The binder covered a largely helical surface of a RimJ/RimL family N-acetyltransferase from Idiomarinaceae, where positively charged arginines and a short loop bordered a hydrophobic patch. All structures and binding effects here are computed predictions, not experimental findings.

Target sequence: MNLSNKKITGKFIELKSVAIEDMPLIHLIYRDEKTTEQARYYYQISIDKLSDIYRKRIDSSKEGCNIDFLIRKNSNREVIGVCTFKEIDFKIKTGEFGIMVHHKFWGSRAVIECFFLCFDFFYENLKLTTIKTAAFTTNRRSRALMQHLDIPLHSIKENVMVLEGEQKDDACYMINIEQWARIKAYLKKLLYS

Starting minibinder, 63 residues: MSAEEIAEDFILDAQFMGRESLSKEERRALFEERLKEFDAMHPDLPPEERKKLIEKMKKALGL

The predicted pose of the binder on its target:
Amino acid sequence: MNLSNKKITGKFIELKSVAIEDMPLIHLIYRDEKTTEQARYYYQISIDKLSDIYRKRIDSSKEGCNIDFLIRKNSNREVIGVCTFKEIDFKIKTGEFGIMVHHKFWGSRAVIECFFLCFDFFYENLKLTTIKTAAFTTNRRSRALMQHLDIPLHSIKENVMVLEGEQKDDACYMINIEQWARIKAYLKKLLYS
Amino acid sequence: MSAEEIAEDFILDAQFMGRESLSKEERRALFEERLKEFDAMHPDLPPEERKKLIEKMKKALGL
């Protein structure tokens, strides 16, 4: 299945498949130190290296392996960040979700709608059943959110990387269709009522 | 973003996160971090308007 040319329009944001022409905008997000403090990439990534990564991702998305979305506000077309599903497996119906949002948009309704639109696309459009996601164990916001949404911790992956001399561990979560049905109703009421 | 939009987003985010899932210290830290960004974006906001919006944000976190 080709996933390289998708567009999803919500009330507050648009999700559009990343194109190579988007690299200057995405690079601005990656070079922001505060934005990347919980991310897996150093904020010093060159635009050339970033472009090489996304060129490969665009190619693999044509085979249905992943999809990367540029997140843009409808009101002023401002780029908020990027999100991805990777390691999509249509046989076991799983995929791994990730998101990186510029820090000035943390805690905004745009980010909440991004979760809604991405998950709705995954479960309802692609007919997949299990989202895998992870955050560093030190990411208190993500851990608190999962607890609030009643999504239990699935596992801890120790020593997934070292950033600035500090060992990082992953808190790993799995979100199934039944959990999504409950979360979807909650988000619809929160965003659209 | 306008000052009203920032405050409304913060209130929505507090509902999204479920303030009961956060300790009082975590809620205060979230508020103080957001307040820094609020003031940086709107340094010239009239004091009465600022006070009104800040009280709404505090209330959303039970502070």
């Amino acid at each position: 299945m080709n996933l390289s040319n998708k567009k999803i329009t919500g009330k507050f944001i648009e999700l559009k498949s990343v194109a190579i022409e988007d690299m200057p905008l995405i690079h601005l997000i990656y070079r922001d130190e505060k934005t990347t403090e919980q991310a897996r990439y150093y904020y010093q990534i060159s635009i050339d290296k970033l472009s090489d990564i996304y060129r490969k991702r665009i190619d693999s998305s044509k085979e249905g392996c992943n999809i990367d979305f540029l997140i843009r506000k409808n009101s002023n077309r401002e780029v908020i960040g990027v999100c991805t599903f990777k390691e999509i497996d249509f046989k076991i119906k799983t995929g791994e979700f990730g998101i990186m949002v510029h820090h000035k948009f943390w805690g905004s309704r745009a980010v909440i709608e991004c979760f809604f639109l991405c998950f709705d696309f995954f479960y309802e459009n692609l007919k997949l059943t299990t989202i895998k996601t992870a955050a560093f164990t030190t990411n208190r916001r993500s851990r608190a959110l999962m607890q609030h949404l009643d999504i239990p911790l699935h596992s801890i992956k120790e020593n997934v990387m070292v950033l600035e001399g500090e060992q990082k561990d992953d808190a790993c979560y799995m979100i199934n269709i039944e959990q999504w049905a409950r979360i979807k109703a909650y988000l619809k009421k929160l965003l659209y009522s | 973003m306008s000052a009203e939009e920032i405050a409304e987003d913060f209130i929505l985010d507090a509902q999204f996160m479920g303030r009961e899932s956060l300790s009082k210290e975590e809620r205060r830290a979230l508020f103080e971090e957001r307040l820094k960004e609020f003031d940086a974006m709107h340094p010239d906001l009239p004091p009465e308007e600022r006070k009104k919006l800040i009280e709404k944000m505090k209330k959303a976190l039970g502070l």

The binder's first helix laid L12, F16 and M17 on the hydrophobic patch, while acidic residues on its first two helices paired with the target's positive charges. Each mutant was made from, and compared with, the best design so far, called the working design.

## Mutant 1: D13V

Binder D13, in the first helix, rested against target G107 and formed a salt bridge with R141. Valine decreased predicted affinity. The mutant had no reliable pose, probably because a nonpolar side chain could not replace the charge pairing.

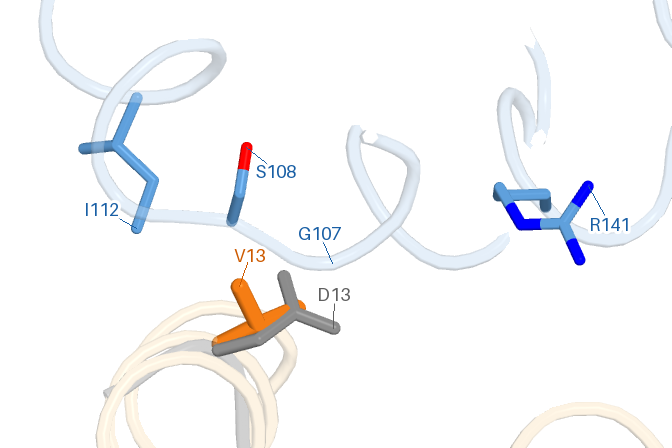
D13V near target G107 and R141, with the old side chain gray, the new one orange and target residues blue. In every panel, a dashed line is a polar contact in that particular model; the text counts only contacts that most of the models share.

## Mutant 2: M17Y and S21W

Further along that helix, M17 lay against target R141, A144 and L145, while S21 grazed A144 and H148. The mutant scored below the working design. Its placement was uncertain; two larger rings may have been hard to accommodate in this arrangement.

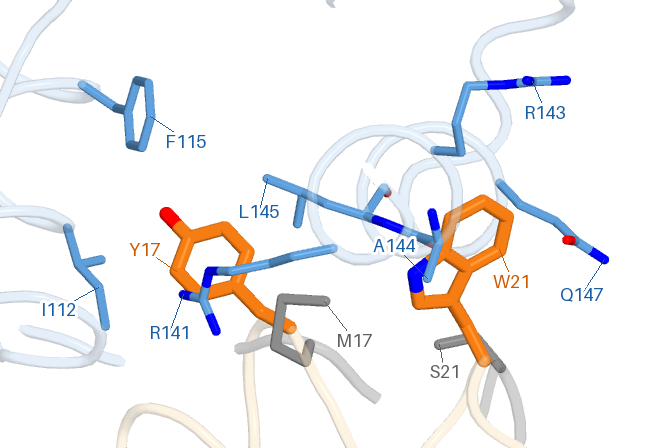
M17Y and S21W overlaid on the earlier pose, near target R141, A144 and L145.

## Mutant 3: E5D and E8I

Early in the first helix, E5 had no steady partner, and E8 formed a salt bridge with target R109. Together, the mutations were predicted to weaken binding. No dependable pose emerged. Losing the bridge may have mattered in this setting, but neither mutation was isolated.

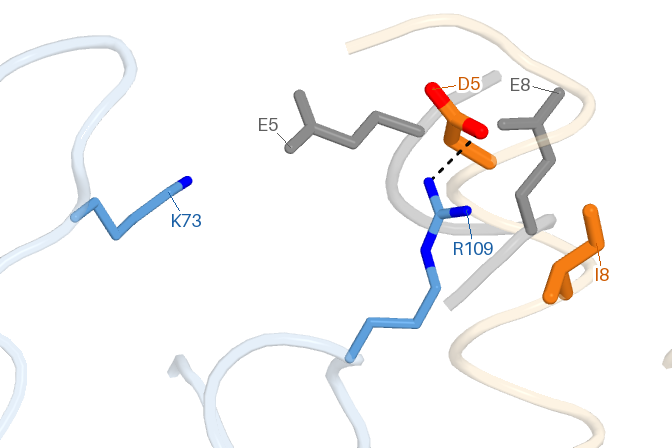
E5D and E8I with target K73 and R109.

## Mutant 4: F16Y

Binder F16 nestled among target I112, F115, L145, L187 and L190. With tyrosine, predicted affinity decreased. The new contacts were unclear, but the added hydroxyl plausibly lacked a hydrogen-bond partner in these nonpolar surroundings.

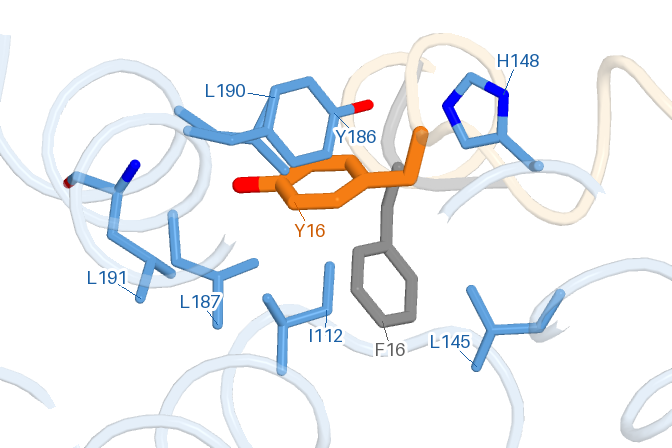
F16Y overlaid on the earlier pose, near target I112, L145, L187 and L190.

## Mutant 5: M17Y

Tyrosine alone replaced the methionine touching target R141, A144 and L145. This mutant scored below the working design and could not be placed reliably. With the neighboring residues unchanged, a rigid ring perhaps fitted less easily than flexible methionine.

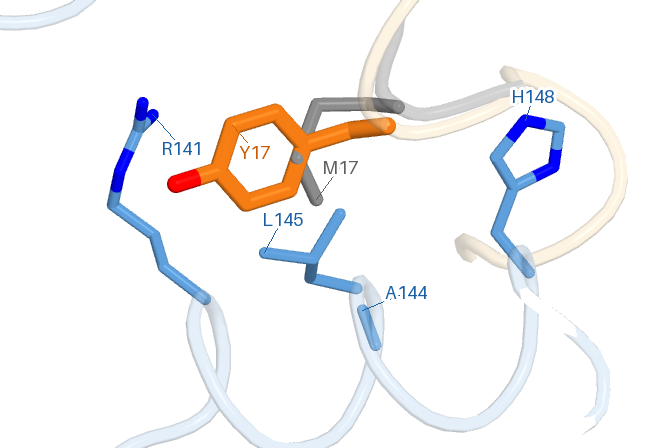
M17Y with target R141, A144, L145 and H148.

## Mutant 6: F16E

Glutamate replaced the binder's ring in the cluster around target I112, F115 and L145. The mutation was predicted to weaken binding. No clear pose resulted, consistent with the cost of burying a charge among hydrophobic side chains.

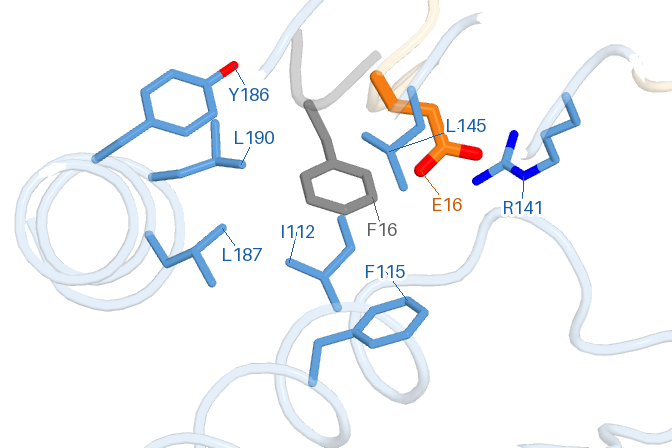
F16E overlaid on the earlier pose, near target I112, F115 and L145.

## Mutant 7: G18N and E26R

Binder G18 brushed target H148, and E26, in the second helix, formed a salt bridge with target R140. Predicted affinity decreased. The contacts were unresolved; repulsion from R140 seemed a likely cause, though G18N could have contributed.

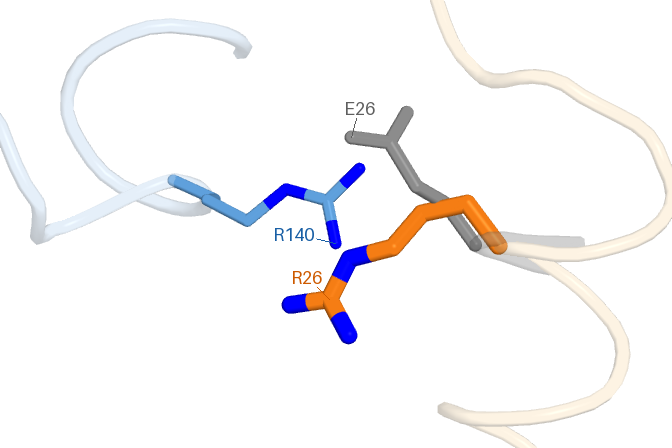
E26R overlaid on the earlier pose, beside target R140.

## Mutant 8: E26K

Here only the glutamate paired with target R140 changed. The lysine mutant scored below the working design and lacked a trustworthy pose. Both positive replacements thus suggested that R140 favored an acidic partner.

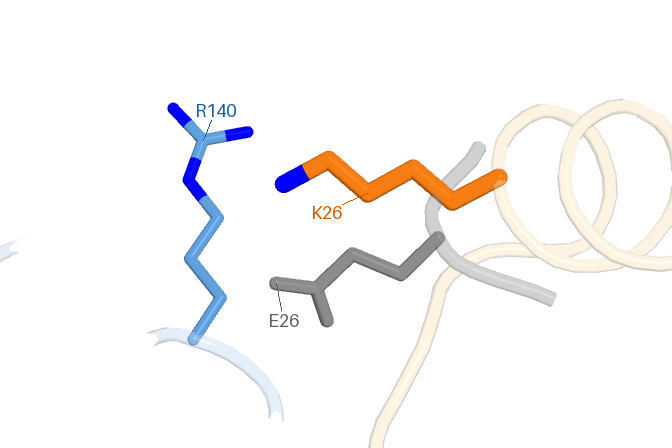
E26K beside target R140.

## Mutant 9: M17R and G18R

Arginines replaced M17, which touched target R141, A144 and L145, and G18, at the edge of target H148. The pair was predicted to weaken binding, so the starting sequence remained the working design. No pose was convincing, perhaps because the new charges faced an already positive surface.

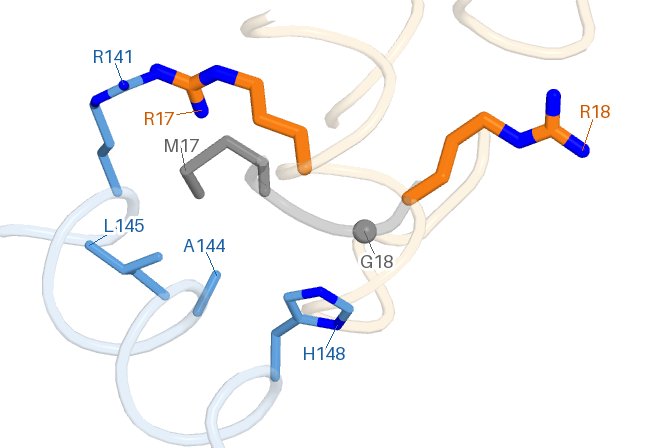
M17R and G18R overlaid on the earlier pose, near target R141, L145 and H148.

## Mutant 10: F16I and S21W

Binder F16 occupied the hydrophobic cluster around target I112 and L145, whereas S21 scarcely reached A144 and H148. Predicted affinity increased greatly, and both mutations entered the working design.

I16 sat against target A144, L145 and H148. W21 spread across target R140, R143, A144 and Q147, with a backbone hydrogen bond to R140 and a hydrogen bond to Q147. Elsewhere, binder M17 reached R140 and binder E20 hydrogen-bonded to Q147, while binder L12 lost R109 and binder Q15 lost Y186 and L190.

The interface apparently shifted toward the target helix bearing A144. The smaller isoleucine may have let tryptophan settle there, since S21W had not helped enough alongside F16 and M17Y. Neither mutation could be credited alone.

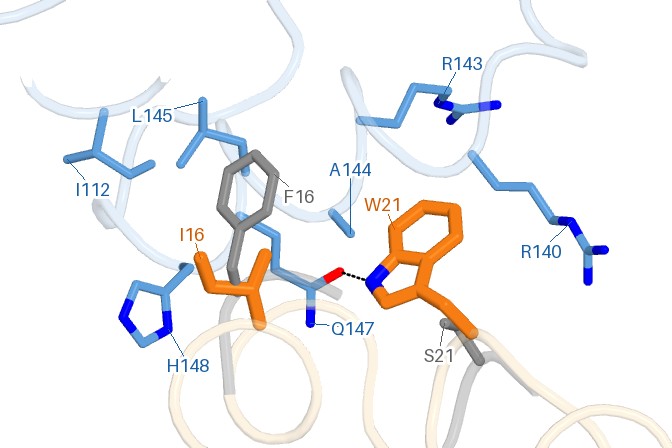
F16I and S21W near target R140, A144, L145 and Q147, with the old binder overlaid on the new pose.

## Mutant 11: I16M and R34F

Binder I16 touched target A144, L145 and H148. R34, in the second helix, hydrogen-bonded to the backbone of target W106 and lay near the like-charged R141. The mutant scored far below the working design, with no reliable placement. Losing isoleucine's branched shape or the hydrogen bond may have outweighed any relief from repulsion.

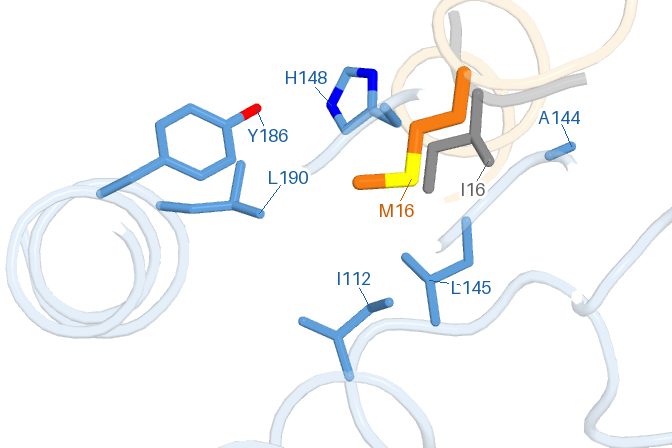
I16M overlaid on the earlier pose, near target A144, L145 and H148.

## Mutant 12: D13L and E33Q

Binder D13 touched target G107 and paired with R141, while E33, in the second helix, paired with target K34. Neutralizing both was predicted to weaken binding sharply. The pose became uncertain. Given the D13V result, the lost R141 bridge was a likely contributor.

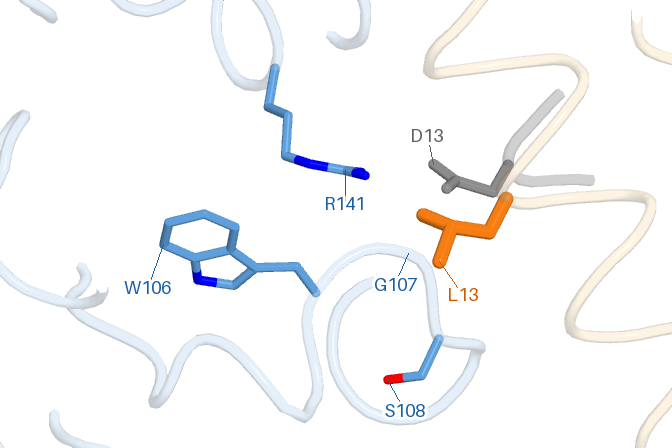
D13L overlaid on the earlier pose, near target G107 and R141.

## Mutant 13: E8I

Isoleucine alone replaced the binder glutamate that bridged to target R109. Predicted affinity increased, and E8I was carried forward. I8 leaned against R109, and binder D9 gained a hydrogen bond to that arginine's backbone. Isoleucine probably covered the arginine's hydrocarbon stretch while D9 satisfied its charge. The contrast with mutant 3 could reflect the rearranged interface or the absence of E5D.

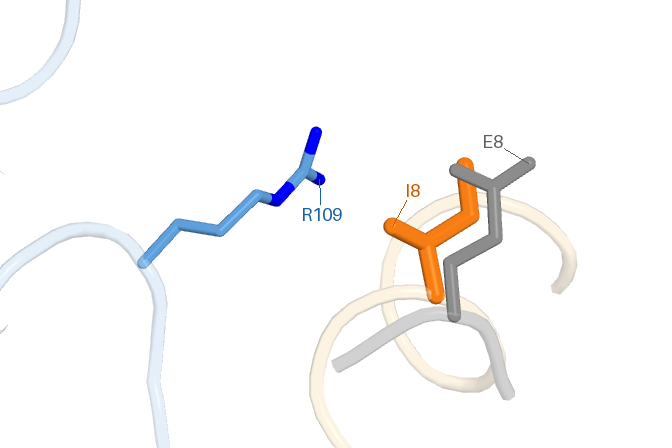
E8I beside target R109.

## Mutant 14: M17Y, E20F and R34L

Binder M17 contacted target R140 and R141, E20 hydrogen-bonded to target Q147, and R34 now only skimmed target W106 and G107. The triple mutant scored far below the working design. Its contacts could not be assigned. Phenylalanine could not preserve the Q147 hydrogen bond, which offered one possible explanation among three simultaneous changes.

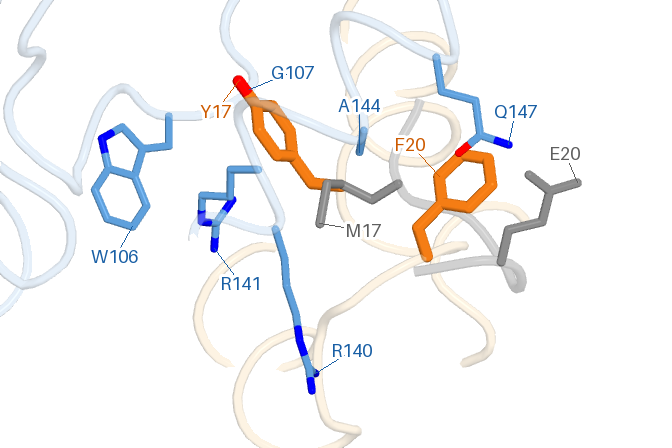
M17Y and E20F with target R140, R141, A144 and Q147.

## Mutant 15: I8V and L12A

In the first helix, I8 lay against target R109 and L12 against target L190. Shortening both decreased predicted affinity steeply. No settled pose emerged, possibly because the smaller side chains no longer reached their partners.

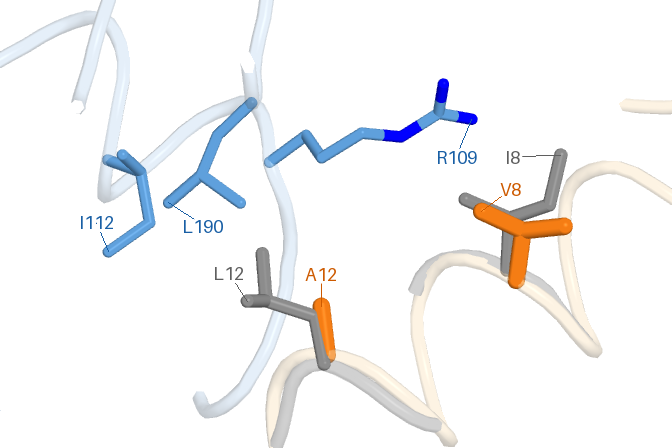
I8V and L12A overlaid on the earlier pose, near target R109, I112 and L190.

## Mutant 16: E5D, L12M and M17Y

Binder E5 made only glancing contact with target R109, L12 touched target L190, and M17 rested on target R140 and R141. The combination was predicted to strengthen binding, and all three mutations were kept.

D5 formed a salt bridge with R109, M12 reached target S108, R109 and I112 as well as L190, and Y17 added target A144. Meanwhile, I16 lost A144 and W21 lost its hydrogen bond to Q147. The new bridge and broader packing probably outweighed these losses. E5D and M17Y had both appeared in lower-scoring mutants, so they may have depended on their new neighbors or simply been tolerated.

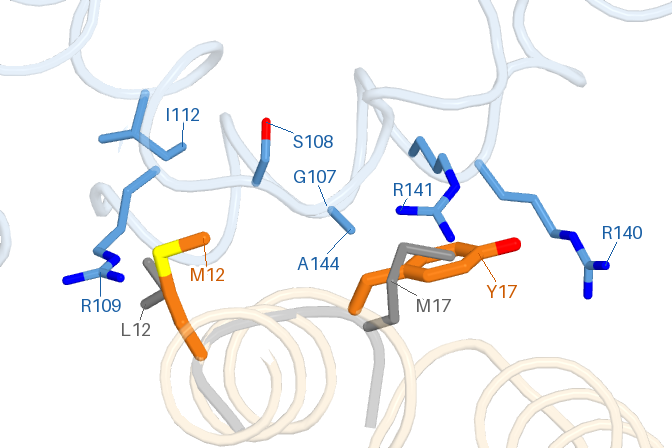
L12M and M17Y with target S108, R109, I112, R140, R141 and A144.

## The final design

Mutant 16 was the best overall and scored far above the start, carrying E5D, E8I, L12M, F16I, M17Y and S21W.

Final sequence: MSAEDIAIDFIMDAQIYGREWLSKEERRALFEERLKEFDAMHPDLPPEERKKLIEKMKKALGL

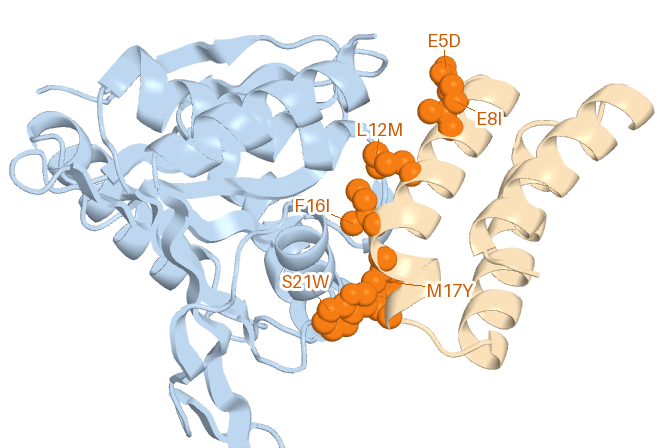
The final complex, with the target pale blue, the binder pale orange and side chains that differ from the start as orange spheres.

## What the target favored

The predictions favored acidic partners for the target's arginines: binder D5 and D9 for R109, D13 for R141, and E26 for R140. Among these, they favored a hydrophobic stripe along the first helix, with I8 against target R109, a long side chain at position 12 reaching I112 and L190, and branched I16 against L145 and H148. At the far end, the broad ring of W21 covered target R140, R143, A144 and Q147, while binder E20 supplied a hydrogen bond to Q147.

The predictions disfavored nonpolar replacements at binder position 13, a hydroxyl or negative charge at 16, and positive charge at 26. Combinations that put arginines at 17 and 18, shortened 8 and 12, or included a hydrophobic replacement at 20 or 34 also fared poorly. Tyrosine at 17 was conditional, appearing in a favored design only after the interface had shifted, and only together with D5 and M12.